Student: The target is a divalent cation transporter from Sphingomonadales: MSALIWSPFGDEASAEEVARQMIDERLVACANILPPMRSIYLWQGEIDESAEVGVLFKTDAALLDRATARLAEIHPYEVPAVLGWRTDTAAKPTAEWLRGLVSD

The starting binder is a nanobody: QWQLVESGGGLVQAGGSLRLSCTASGFTFSIHNMGWYRQTAGNEREWVALITFRGAILYADSVKGRFTISRDNAKNTVYLQMNSLKPEDTAVYYCTAARIRVAPVESEYWGQGTPVTVSS

Folding the sequences together gives this model.
């Protein structure tokens, strides 16, 4: 079973740095780094806005909890959004590719 | 008010080592991510290394295995140990500090830079 992780970053440089580290540690197989986005959020009772770079990570469900915890640990934010979920289905070649992270 | 003061740059032969230091004042060091960038003449600044306030460490591919970043929160100091230096490491090295709580950079500070020259 495959899984996805969503996490925004303050800029493309930090997103790339963390994404490469996650791949080097074999916790994810892919990171899609998106174009800059506007984020609107509630923080400490205030609505605020910023520019962020979203990253979508692809992994195997067996690694989801470890990858989520590690991403939060190395993330430059003090309170990063790191949200992971399992997919209901995946194309067979995609699932086989991601499963390769957990096999020796 | 705030300061980042780099030291330890200089001239060294290829294969040699240098240790850069950066001492901070005027802000709370322990809650900032600390990093190093470098710049050659006519080029954009290049990221080198990052150590987060939690102690997580990241390196640019070009320096992995040769450079080591560390921090001492008691001394408000970040270090860059540069081993196996190559002529292409010649640059002005900048210390940076950044705090990001939940969204964009809340604070960002840059040092004046310390020149490093590696002779072939």
């Amino acid at each position: 079973m495959s899984a996805l992780i969503w996490s925004p970053f303050g800029d493309e440089a930090s997103a790339e740095e963390v994404a490469r580290q996650m791949i080097d540690e074999r916790l994810v197989a892919c990171a899609n780094i998106l174009p800059p986005m506007r984020s609107i959020y509630l923080w400490q009772g205030e609505i605020d806005e910023s520019a962020e770079v979203g990253v979508l990570f692809k992994t195997d469900a067996a690694l989801l909890d470890r990858a989520t915890a590690r991403l939060a640990e190395i993330h430059p934010y003090e309170v990063p959004a790191v949200l992971g979920w399992r997919t209901d289905t995946a194309a067979k070649p995609t699932a086989e590719w991601l499963r390769g992270l957990v096999s020796d | 008010q705030w300061q980042l003061v780099e030291s330890g740059g200089g001239l060294v032969q290829a294969g040699g080592s240098l240790r850069l230091s950066c001492t901070a004042s005027g802000f709370t060091f322990s809650i900032h991510n600390m990093g190093w960038y470098r710049q050659t003449a006519g080029n954009e600044r290049e990221w080198v290394a990052l150590i987060t306030f939690r102690g997580a460490i990241l390196y640019a591919d070009s320096v992995k295995g040769r450079f080591t970043i560390s921090r001492d929160n008691a001394k408000n100091t970040v270090y860059l140990q540069m081993n196996s230096l190559k002529p292409e490491d010649t640059a002005v090295y900048y210390c940076t500090a950044a705090r990001i709580r939940v969204a964009p950079v809340e604070s960002e500070y840059w040092g004046q830079g310390t020149p490093v020259t590696v002779s072939s």

Where do they meet?

Tutor: The interfaces come from models, and every effect on binding is predicted from them rather than measured. Numbering is sequential along each chain, with no antibody scheme.

The site centres on the target's H75 to P80 loop. Its E78 is surrounded by the binder's F53, R54, R99 and R101, while the CDR3 backbone hydrogen-bonds to the loop's backbone. Further along, CDR3 lies against target strands carrying Y41, W43 and S50. The binder's W47, A56 and L58 rest on the target's helices, and binder K64 forms a salt bridge with target D24.

Student: With the start as the running best, what does the replacement V102P do?

Tutor: It gives a predicted loss. V102, in CDR3, sits against the target's W43, and the mutant cannot be placed reliably. Proline restricts the backbone and lacks an amide hydrogen, so it may distort the neighbouring stretch that pairs with the target.

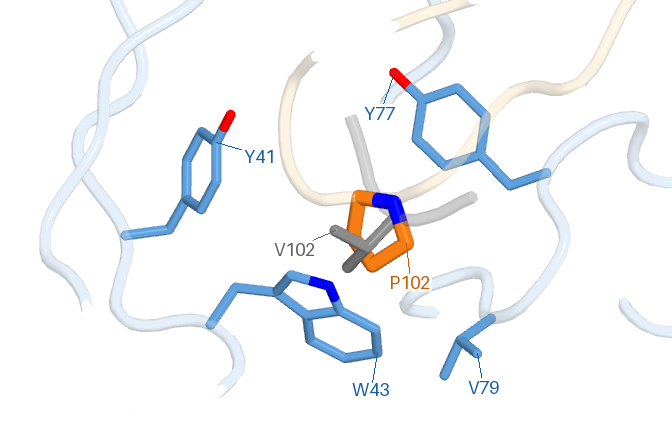
V102P near target Y41, W43, Y77 and V79, with the old side chain gray, the new one orange and target residues blue. Each close-up shows one of several predicted models, with close polar atoms joined by dashes; the description keeps to bonds found in a majority of the models.

Student: What about I31K, H32Y, R54K and V102S together?

Tutor: That mutant scores below the start, and its pose is uncertain. I31 and H32 in CDR1 have little contact to lose. R54 hydrogen-bonds to the backbone of target Y77 and E78, and V102 meets target W43, so those replacements are likelier causes, though neither is isolated.

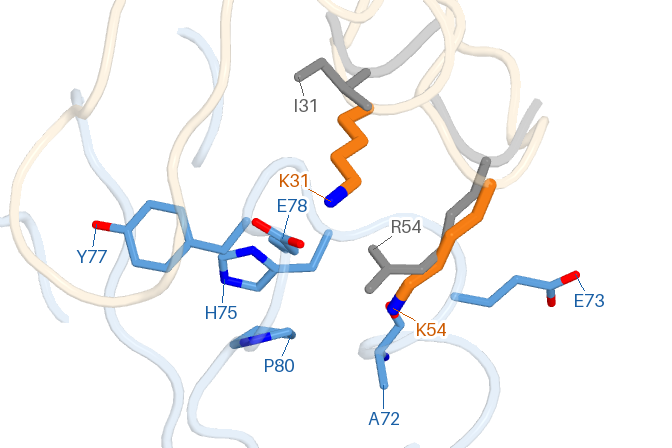
R54K and I31K beside target H75, Y77 and E78.

Student: And N33S, R54K, R101G and P104L?

Tutor: Predicted affinity decreases, so the start remains the running best. N33, R54 and R101 all hydrogen-bond to the target loop's backbone, and P104 touches target S50. Shorter side chains and a flexible glycine might loosen that hold, but no dependable pose shows how.

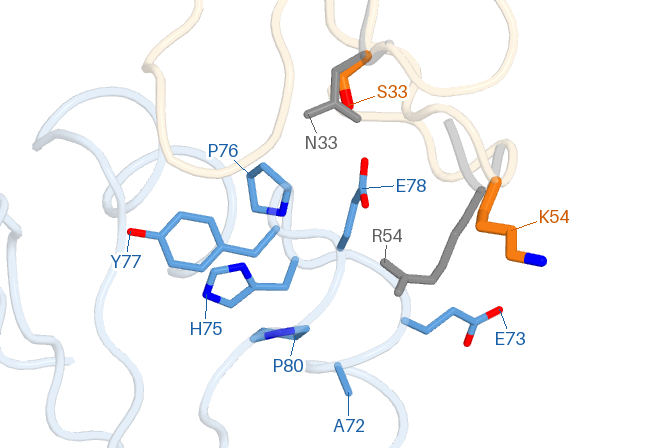
R54K and N33S overlaid on the starting pose, near target P76, Y77 and E78.

Student: How does P104R fare?

Tutor: It brings a large predicted gain and becomes the running best. Where proline rests on target S50, arginine forms a salt bridge with target D48. Next door, binder A103 gains a backbone hydrogen bond to target S50. Binder R101 also adds a salt bridge with target E78, and binder N33 settles against target P76. The charge may help, or removing proline may let CDR3 fit better.

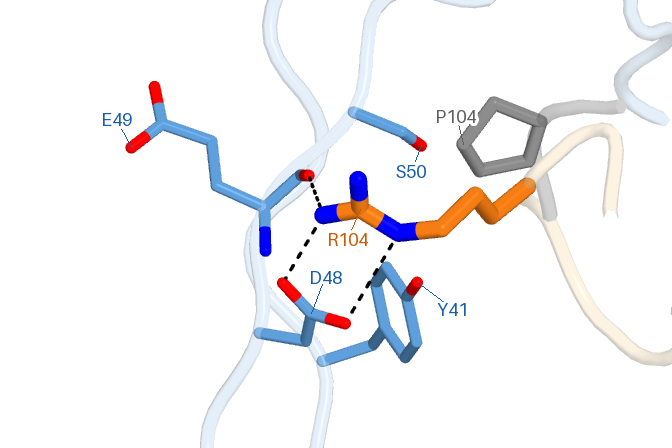
P104R with target Y41, D48, E49 and S50.

Student: Keeping R104, what happens with R101K?

Tutor: The modelled interaction gets weaker. Lysine keeps the backbone hydrogen bonds to target E78 and V79 but loses arginine's packing and salt bridge with E78. New contacts from binder R54 and L58 to the target's helices apparently do not compensate.

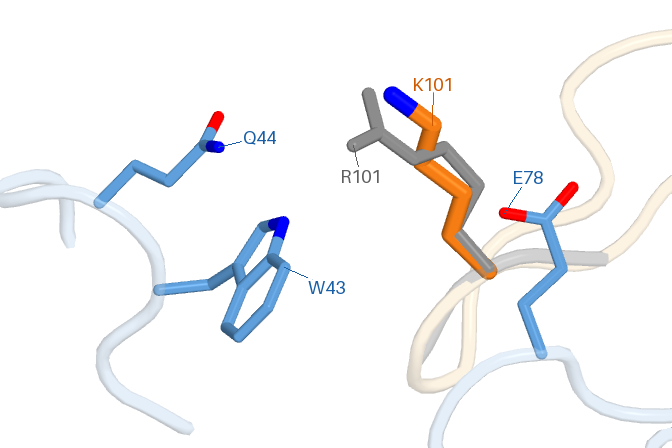
R101K beside target W43, Q44 and E78.

Student: Suppose the replacements are F53E, R54E, R99S and R101K.

Tutor: The predicted loss is large, and no clear pose emerges. All four original residues engage the target's E78. Putting glutamates near that acid while removing the R99 salt bridge plausibly turns attraction into repulsion.

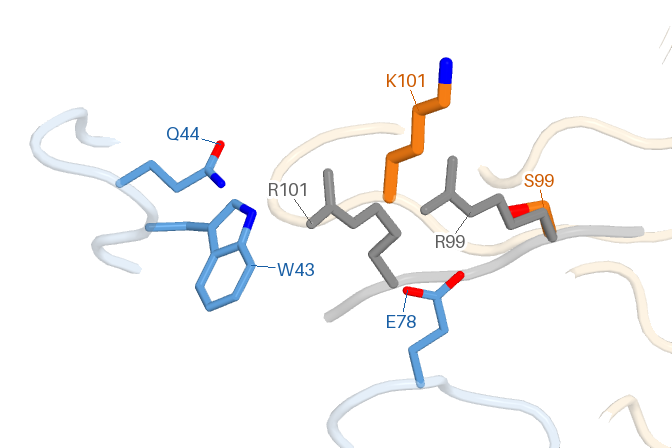
R101K and R99S overlaid on the earlier pose, near target W43, Q44 and E78.

Student: What does R104N do?

Tutor: Predicted affinity is about unchanged, and the running best keeps R104. Asparagine gives up the salt bridge with target D48 and only grazes target Y41 and W43, while binder D61 gains a bridge to target R20. That may compensate, but the result suggests that the earlier gain owes more to removing proline than to adding charge.

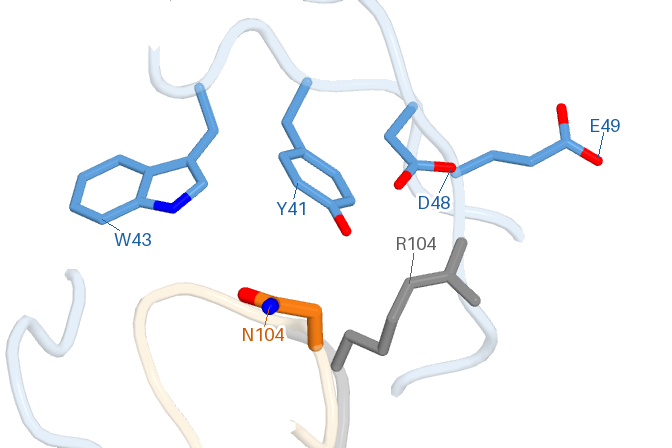
R104N among target Y41, W43, D48 and E49.

Student: How about L58I, I100A, R101K and V102A?

Tutor: Together they are predicted to diminish binding. I58 touches more of the target's helices than leucine does, and A100 preserves isoleucine's contacts. However, K101 lacks the salt bridge to target E78, and A102 loses valine's packing against target Y41 and W43. Binder N33 also stops leaning on target P76. Those losses may outweigh the added contact.

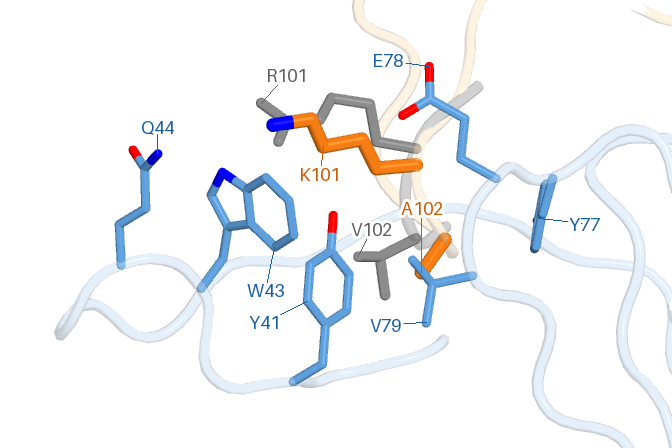
R101K and V102A with target Y41, W43, E78 and V79.

Student: And I31T, V102F, A103P and R104P?

Tutor: This mutant scores far below the running best and has no trustworthy placement. In the running best, binder residues 102 to 104 follow the target's strands, contacting Y41, W43, D48, S50 and E52. A bulky ring followed by consecutive prolines probably cannot follow the same path.

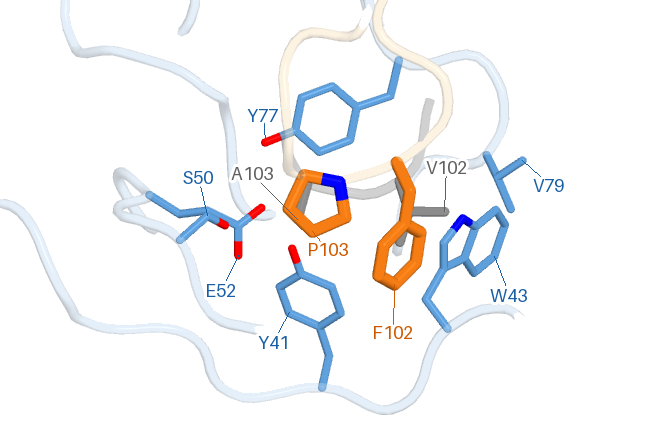
V102F and A103P near target Y41, W43, S50 and E52.

Student: What comes of I100F, R101Y, A103V and R104S?

Tutor: Predicted affinity decreases sharply, with the pose unresolved. The mutant removes the arginines that pair with target E78 and D48, and enlarges side chains lying against target Y77 and Y41. Crowding along CDR3 is plausible, but no single replacement can be blamed.

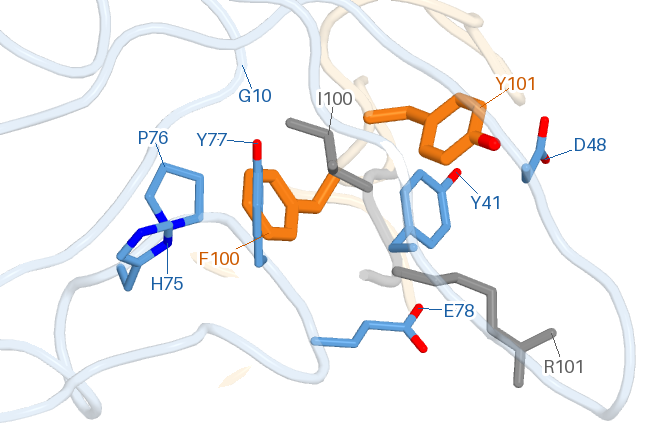
R101Y and I100F overlaid on the earlier pose, near target P76, Y77 and E78.

Student: What about L50Y, T52N, I100T and R101A?

Tutor: The modelled interaction gets much stronger, and all four join R104 in the running best. In CDR2, L50 and T52 hardly reach the target. Y50 now hydrogen-bonds to the backbone of target I74, and N52 to that of target E73 and H75. Binder R54 extends its own bonding to the backbone of target A72 and E73.

In CDR3, T100 keeps isoleucine's contacts, and A101 keeps the backbone pairing while giving up the salt bridge to target E78. Helix ends expose carbonyls that suit hydrogen-bond donors, so CDR2 is the likely source of the gain, although the replacements arrive together.

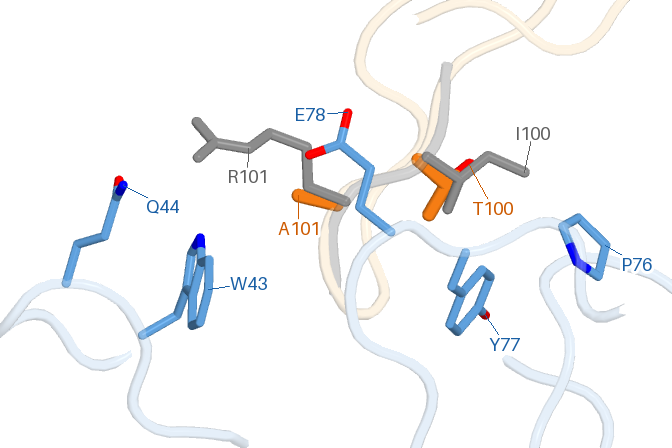
R101A and I100T beside target W43, P76, Y77 and E78.

Student: From there, what does R54S do?

Tutor: It causes a large predicted loss. R54 lies against target E73 and hydrogen-bonds to the backbone of target A72, E73, H75, Y77 and E78. The mutant's contacts are uncertain, but serine is presumably too short to span that stretch.

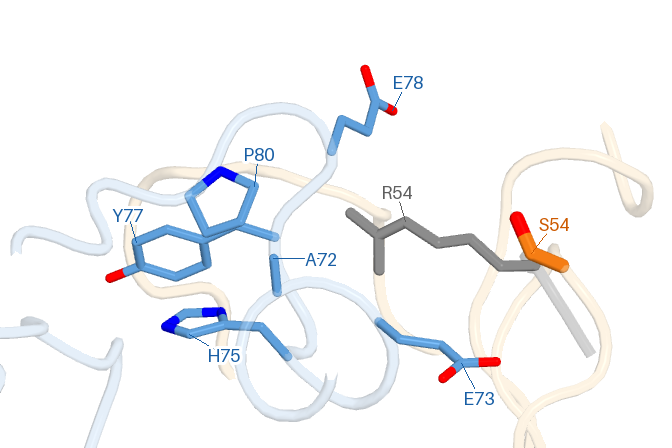
R54S overlaid on the earlier pose, near target A72, E73, H75, Y77 and E78.

Student: And L58Y, R99N, A101N and V102L?

Tutor: They are predicted to diminish binding greatly, leaving no reliable pose. L58 fits against the target's E17, V18, Q21 and I74, and V102 against its Y41, W43 and V79. Larger residues may overfill both places, and N99 cannot retain the salt bridge with target E78.

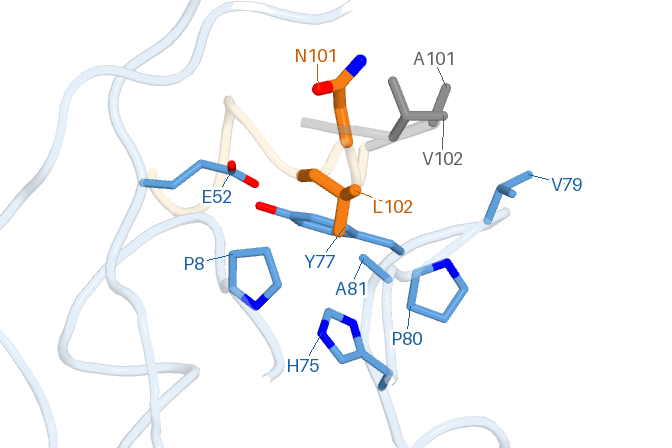
A101N and V102L overlaid on the earlier pose, near target Y77, V79 and P80.

Student: How does N52Y compare?

Tutor: It scores far below the running best. Tyrosine lies against target I74, H75 and P76, but asparagine's hydrogen bonds disappear, and binder R54 loses its hold on target A72 and E73. The ring seems to disrupt a polar network that packing cannot replace.

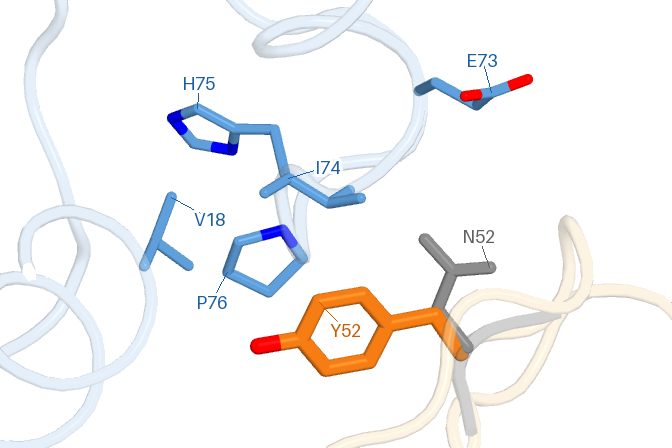
N52Y with target E73, I74, H75 and P76.

Student: What happens with N52V, F53N, R99V and A101M?

Tutor: The modelled interaction gets much weaker, and the new contacts cannot be assigned. Valine's side chain cannot make the hydrogen bonds of N52, while target E78 is deprived of the binder's F53 ring and R99 charge. Any of these could contribute, as could the added bulk at binder position 101.

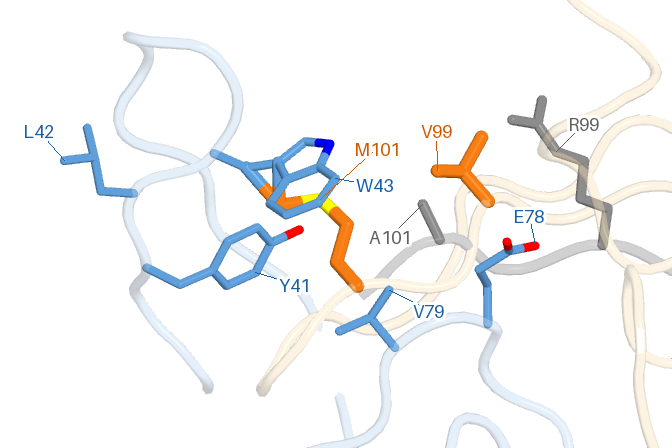
A101M and R99V near target Y41, W43, E78 and V79.

Student: And R54L, R99H, A101K and R104Y?

Tutor: Predicted affinity decreases steeply, with no settled pose. Leucine cannot reproduce the hydrogen bonds of R54, and the arginines that bridge to target E78 and D48 are gone. Given R54S, position 54 is a reasonable suspect, though this mutant does not isolate it.

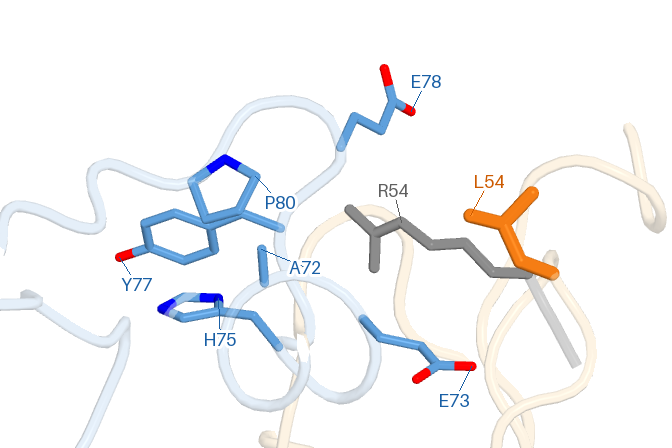
R54L overlaid on the earlier pose, beside target A72, E73, H75, Y77 and E78.

Student: Which design ranks highest overall?

Tutor: The one carrying L50Y, T52N, I100T, R101A and P104R. It scores far above the start, and its interface is predicted with confidence: QWQLVESGGGLVQAGGSLRLSCTASGFTFSIHNMGWYRQTAGNEREWVAYINFRGAILYADSVKGRFTISRDNAKNTVYLQMNSLKPEDTAVYYCTAARTAVARVESEYWGQGTPVTVSS

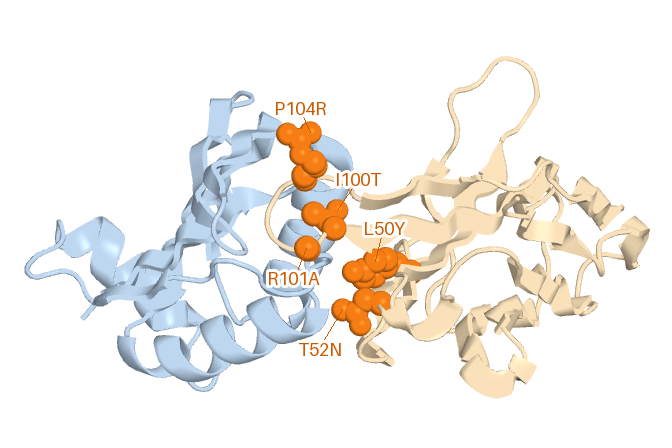
The whole complex, with the target pale blue, the binder pale orange and side chains that differ from the start as orange spheres.

Student: So what does this target want from a binder?

Tutor: The predictions favor hydrogen-bond donors facing the target's backbone from A72 to E78, supplied here by the binder's N33, Y50, N52 and R54. Single replacements support N52 and R54 most directly. Around target E78, they favor an aromatic ring at binder position 53 and a positive charge at 99, though that evidence comes from combined replacements. Binder W47 and L58 provide packing against the helices.

In CDR3, positions 100 and 101 pair with the target through their backbone, so threonine and alanine can serve. The favored design continues with a compact hydrophobic residue at 102, a small one at 103 and arginine at 104, where asparagine scores similarly in an earlier background.

The predictions argue against proline at binder positions 102 and 104, a bulky ring at 52 and a short side chain at 54. More tentatively, they disfavor extra bulk at 102 and 103, and acidic residues facing the target's E78.